Mutations in a nanobody modelled against a tRNA methyltransferase

The target is a tRNA methyltransferase from Bacillaceae, or possibly one domain of it.

Target sequence: MNLIKQIVNKKLNHISTKELLKYSKDYEVPITTEQADQIVLLMKGKNINIYDNGERLELLKKIAKVTSPTTAQQVNTLFQQLLK

Starting nanobody (VHH), numbered sequentially along the chain: QVQLVESGGGLVQAGGSLRLSCAASGLTSDNFHNAWFRRAPGKEREFVAAIRWRGGDTYYADSVKGRFTISRDHAKNTVSLQMNSLRPEDTAVYYCAAIEFKSGDMFSIYNPKIYWGQGTRVTVSA

In silico complex, binder last:
Amino acid sequence: MNLIKQIVNKKLNHISTKELLKYSKDYEVPITTEQADQIVLLMKGKNINIYDNGERLELLKKIAKVTSPTTAQQVNTLFQQLLK
Amino acid sequence: QVQLVESGGGLVQAGGSLRLSCAASGLTSDNFHNAWFRRAPGKEREFVAAIRWRGGDTYYADSVKGRFTISRDHAKNTVSLQMNSLRPEDTAVYYCAAIEFKSGDMFSIYNPKIYWGQGTRVTVSA
């Protein structure tokens, strides 16, 4: 896996609630602080590889349960920007 | 002027160890990654290991994970690569690099500015 992919994975897996809320605002994917806290817990220590289709899909399912299917689709669209 | 000077290359038998060092000067910010890349004969330069200067996060190519360790020394402005359990396929010229990204935002990935050292040769004999 190349360096850029590893940097992205590391940033994602160590994202803080504060950072997640900032991205939520910047990219217009509204989430509450409680939802952000729950999403952070889904990722912390899991070492998720966003470039693996199965791991990415499982994360999106968990995000949909915490937020909504609509929010998860918005997140998936952002993930597609990272997959290039 | 950014300068990166590698040292520590040489000849070593398979199973052996080497420690590479890179002295950096002239960088004006701490928002960069120090990295090692290598070029084997007839191949393109490939990523080996990197460390984020400010936060200390480390990154490894799969082929070296568990065998190589990257570290930094803020006081000396150096980055080091400890290479253990060396194999003949590790034979290459190893390049130190400093990689500056415009932003820490993972959605704002631009072509980074990369500063390269001149390289140090590592030869691993069977």

All structures and outcomes here are computed predictions, and none has been measured in a laboratory.

Variant 1. The mutation D57L, in the binder's CDR2, scores below the starting design, which remains the baseline (the best design so far). A negative charge gives way to a hydrophobic side chain, but neither design docks reliably, so contacts cannot explain the difference.

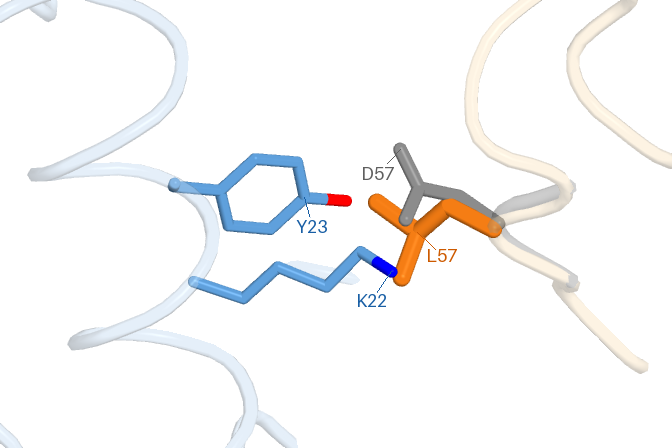
D57L with target K22 and Y23, the old binder laid onto the new pose; in close-ups the old side chain is gray, the new one orange and target residues blue. Only one of the repeated predictions is pictured each time, with dashes for its possible hydrogen bonds; some don't hold up in repeat predictions, and the text doesn't count them.

Variant 2. F101V, in CDR3, is predicted to weaken binding, and the baseline keeps its phenylalanine. Valine offers less nonpolar surface than the ring, but with the binder's placement uncertain both before and after, no particular lost contact can be blamed.

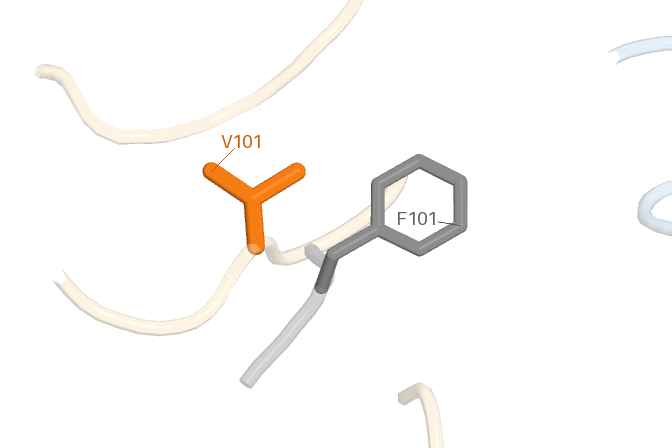
F101V, with the old binder laid onto the new pose and no target residue near enough to draw.

Variant 3. G104D, in CDR3, is expected to enhance affinity and is carried forward. The binder now takes a defined position, with D104 making a backbone hydrogen bond to target K11. Aspartate may restrain a loop that glycine leaves flexible, and its charge may suit the nearby lysine.

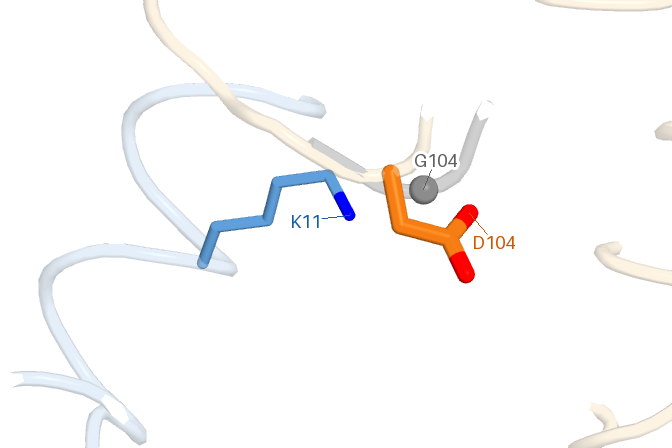
G104D beside target K11.

Variant 4. S108R, in CDR3, gives a better predicted binder, so the baseline now holds G104D and S108R. Serine and arginine both only graze target Y27, which leaves the gain unexplained by contacts.

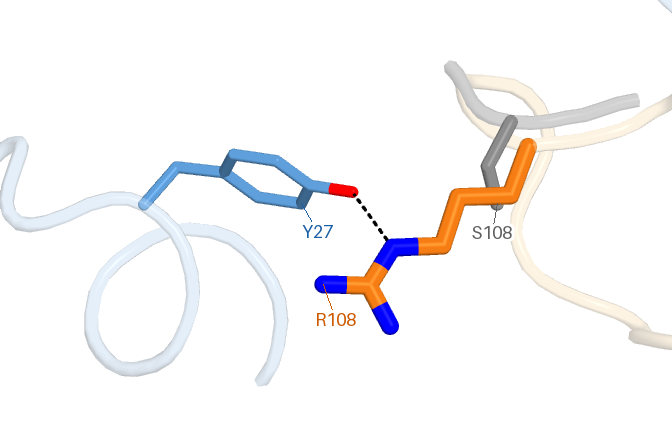
S108R beside target Y27.

Variant 5. D105Y, in CDR3, is predicted to weaken binding greatly and is dropped. In the baseline, binder D105 rests against target Y23 and Y27 and hydrogen-bonds to Y27. With tyrosine, the complex has no dependable arrangement. A compact carboxylate is a good acceptor for a tyrosine hydroxyl, and a bulky ring probably cannot reproduce that geometry.

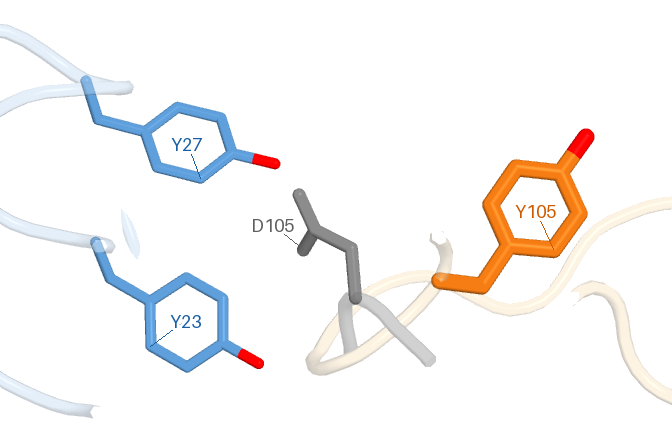
D105Y with target Y23 and Y27.

Variant 6. R108E, in CDR3, is expected to reduce affinity, so arginine stays. Its light touch on target Y27 is replaced by no persistent contact. Binder D105 also loses its hydrogen bond and packing with Y27, although binder M106 gains contact with target L82. Another negative charge in the loop may push D105 out of place.

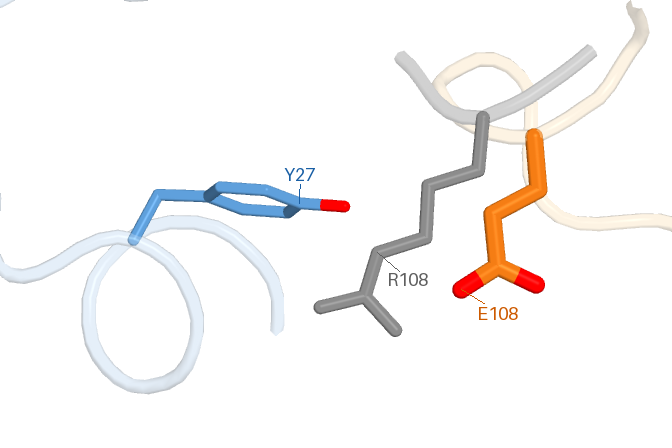
R108E beside target Y27.

Variant 7. D105E, in CDR3, scores far below the baseline and is not kept. Glutamate still lies against target Y23 and forms a salt bridge with target K22, while binder M106 reaches target L82. However, the contacts with target Y27 disappear, and the carboxylate approaches the like charge of target D26. Position 105 appears to need the right length, since keeping the charge is not enough.

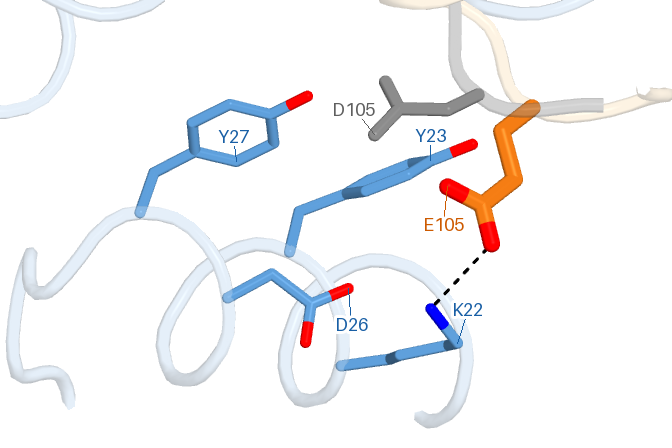
D105E with target K22, Y23, D26 and Y27.

Variant 8. Y59R, in CDR2, makes a much poorer predicted binder, leaving the baseline as it is. The tyrosine lies across L3, Q6, I7 and K10 on a target helix, whereas the arginine variant cannot be placed with confidence. Arginine lacks the broad aromatic face, and its charge may be unwelcome beside K10.

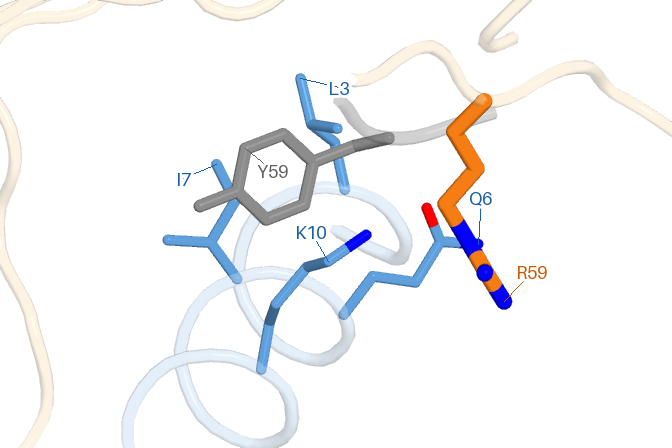
Y59R with target L3, Q6, I7 and K10.

Variant 9. R108M, in CDR3, is expected to reduce affinity sharply and is set aside. Arginine only brushes target Y27, yet with methionine the whole docking becomes uncertain. Because arginine outranks serine, glutamate and methionine, its positively charged, hydrogen-bonding tip may matter, though so faint a contact does not account for the size of this loss.

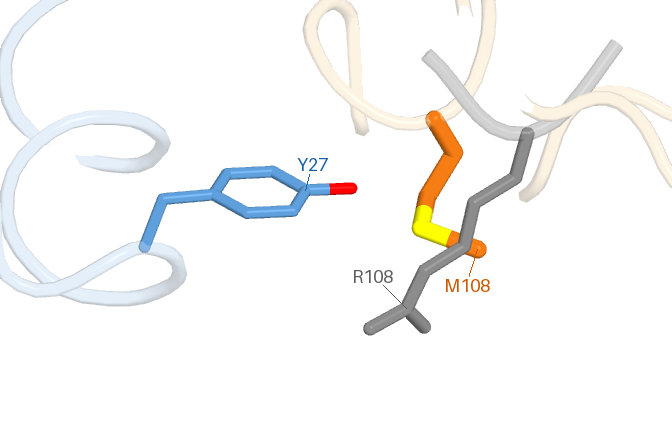
R108M beside target Y27.

Variant 10. M106L, in CDR3, scores below the baseline, which retains methionine. Leucine preserves the packing against target K11 and L12 and the backbone hydrogen bond to target Y23, and adds packing with target V8, Y23 and L82. Meanwhile binder D105 loses contact with Y23. The branched side chain may displace its neighbour, so touching more residues need not mean a better fit.

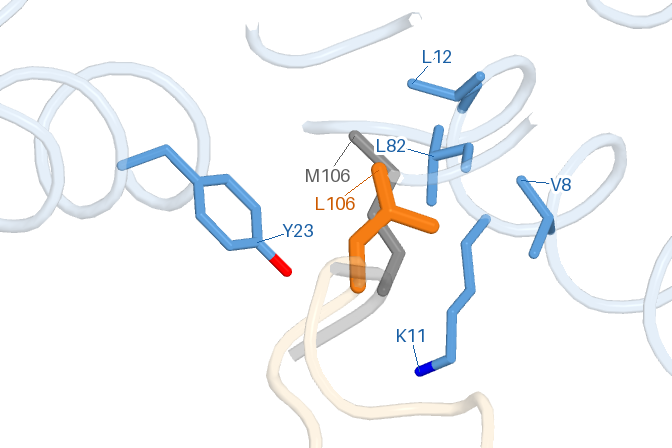
M106L with target V8, K11, L12, Y23 and L82.

Variant 11. A50Y, in CDR2, is predicted to weaken binding substantially and is discarded. Alanine touches target L3, and tyrosine reaches both L3 and I7. Binder F37 and I99 also gain contact with L3, and binder F47 with target Q6. In exchange, binder Y59 loses L3 and I7, and binder D57 loses target K10. The large ring seems to crowd Y59 out of a more favorable arrangement.

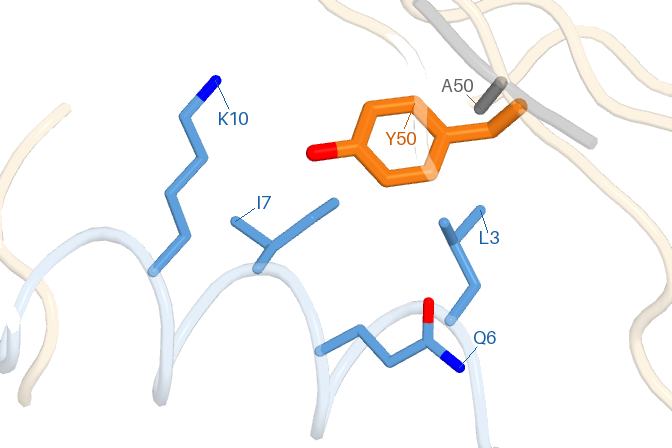
A50Y with target L3, Q6, I7 and K10.

Variant 12. A50E, at the same CDR2 position, scores far below the baseline, so alanine stays. A small nonpolar contact with target L3 gives way to a complex with no reliable orientation. Burying a carboxylate against leucine is costly, and together with the tyrosine result this suggests a tight, nonpolar space.

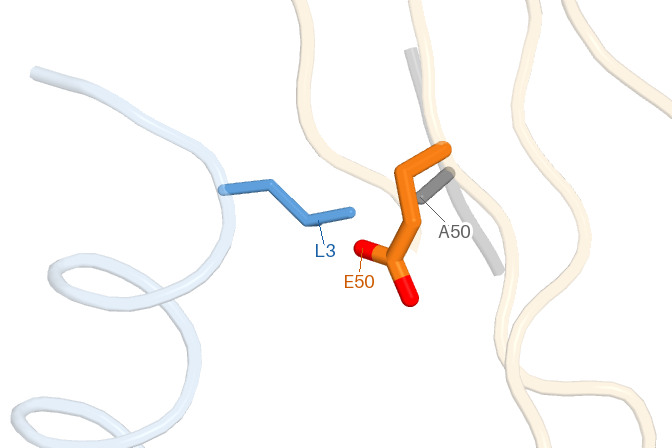
A50E beside target L3.

Variant 13. F107M, in CDR3, yields a far poorer predicted binder and is not carried forward. Phenylalanine nestles among target Y23, Y27, L78, F79 and L82, and methionine loses the aromatic partners Y23 and F79. Binder D105 also stops packing against Y27, while binder M106 picks up L82. A flexible hydrophobic chain apparently cannot fill this site as a flat ring does.

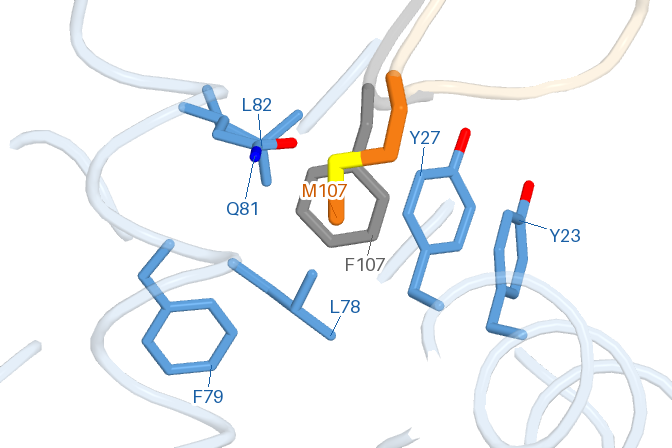
F107M with target Y23, Y27, L78, F79, Q81 and L82.

Variant 14. I109L, in CDR3, is predicted to strengthen binding greatly and joins G104D and S108R in the baseline. Isoleucine contacts target I7 and V8, whereas leucine contacts I7 and K11. The two side chains are isomers, so the gain probably comes from shape: branching farther from the backbone may let leucine settle against the aliphatic part of K11.

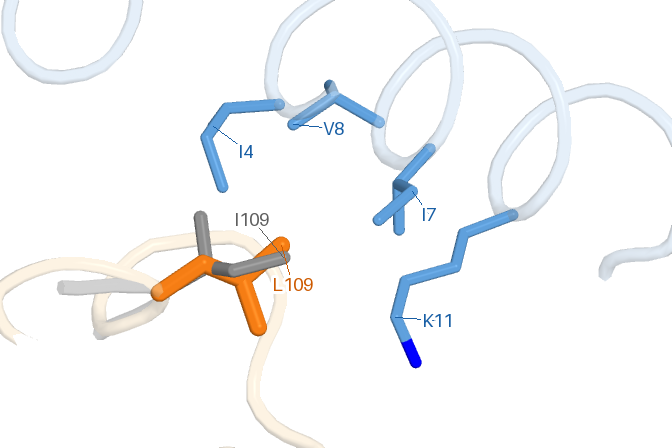
I109L with target I4, I7, V8 and K11.

Variant 15. F107H, in CDR3, is expected to reduce affinity severely, and phenylalanine is retained. In the current baseline it sits against target Y23, Y27, L78 and L82, but with histidine no convincing complex emerges. Histidine keeps a ring yet is smaller and more polar. Taken with methionine, it suggests that the site needs both aromatic shape and hydrophobicity.

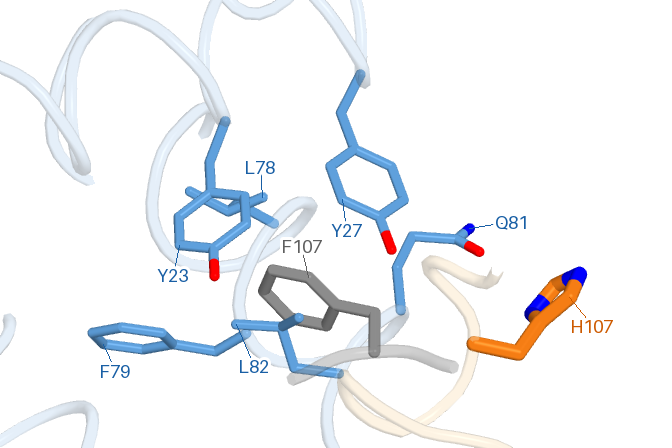
F107H with target Y23, Y27, L78, F79, Q81 and L82.

Variant 16. N34I, in CDR1, scores below the baseline and is left out. Neither side chain makes lasting contact with the target. Elsewhere, binder M106 gains contact with target L82 and binder F107 with target Q81. These additions do not explain the decline, which may be an indirect effect within the nanobody.

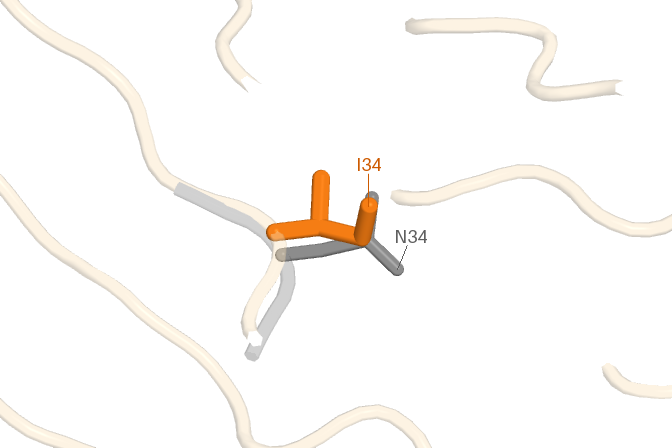
N34I, with no target residue near enough to draw.

Variant 17. L109F, in CDR3, is predicted to weaken binding markedly, so leucine stays. Phenylalanine keeps target I7 and K11 and adds V8, and binder D104 gains a backbone hydrogen bond to target Y23. The extra contacts give no clear reason for the loss. Leucine outranks both isoleucine and phenylalanine, which suggests that precise shape matters more here than bulk.

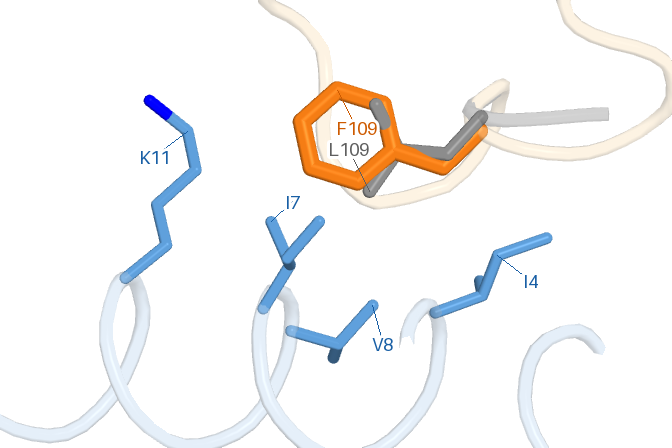
L109F with target I4, I7, V8 and K11.

The best design overall is variant 14, which carries G104D, S108R and I109L. It scores far above the starting design, and its interface is predicted with confidence.

Final sequence: QVQLVESGGGLVQAGGSLRLSCAASGLTSDNFHNAWFRRAPGKEREFVAAIRWRGGDTYYADSVKGRFTISRDHAKNTVSLQMNSLRPEDTAVYYCAAIEFKSDDMFRLYNPKIYWGQGTRVTVSA

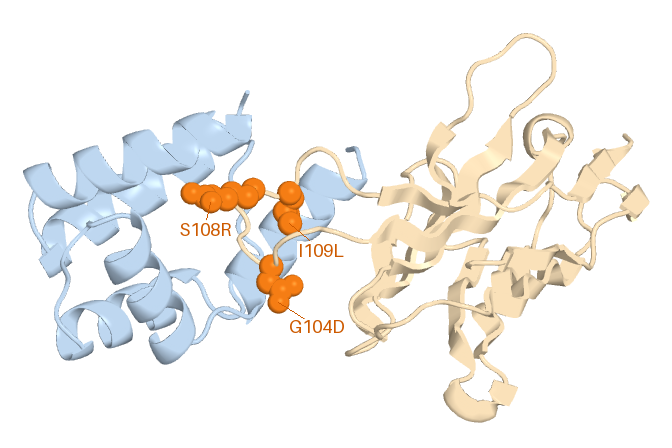
The whole final complex, with the target pale blue, the binder pale orange and the side chains that differ from the start as orange spheres.

The predictions favor a binder that covers two largely helical patches on this target. The first runs from target L3 to L12. Binder Y59 spans L3, Q6, I7 and K10, and its ring is much preferred to arginine. Position 50 favors a small nonpolar residue against L3, position 109 favors leucine against I7 and K11, and position 106 favors flexible methionine against K11 and L12. Binder H33, F47, D57 and F101 add packing, while binder Y60 and D104 make backbone hydrogen bonds to target Q6 and K11, respectively. Aspartate is preferred to glycine at 104.

The second patch comprises target Y23, Y27, L78 and L82. Here the predictions favor a short acidic side chain at binder position 105, a hydrophobic aromatic ring at 107 and arginine at 108. In the final model, D105 and R108 both hydrogen-bond to target Y27, and binder M106 links the two patches through its contacts with target Y23.

The predictions disfavor bulk or charge at binder position 50, a longer or larger residue at 105, leucine at 106, a polar ring or flexible chain at 107, glutamate or methionine at 108, and phenylalanine at 109. They also favor preserving the contacts of binder Y59 and D105 over gaining new ones at their expense.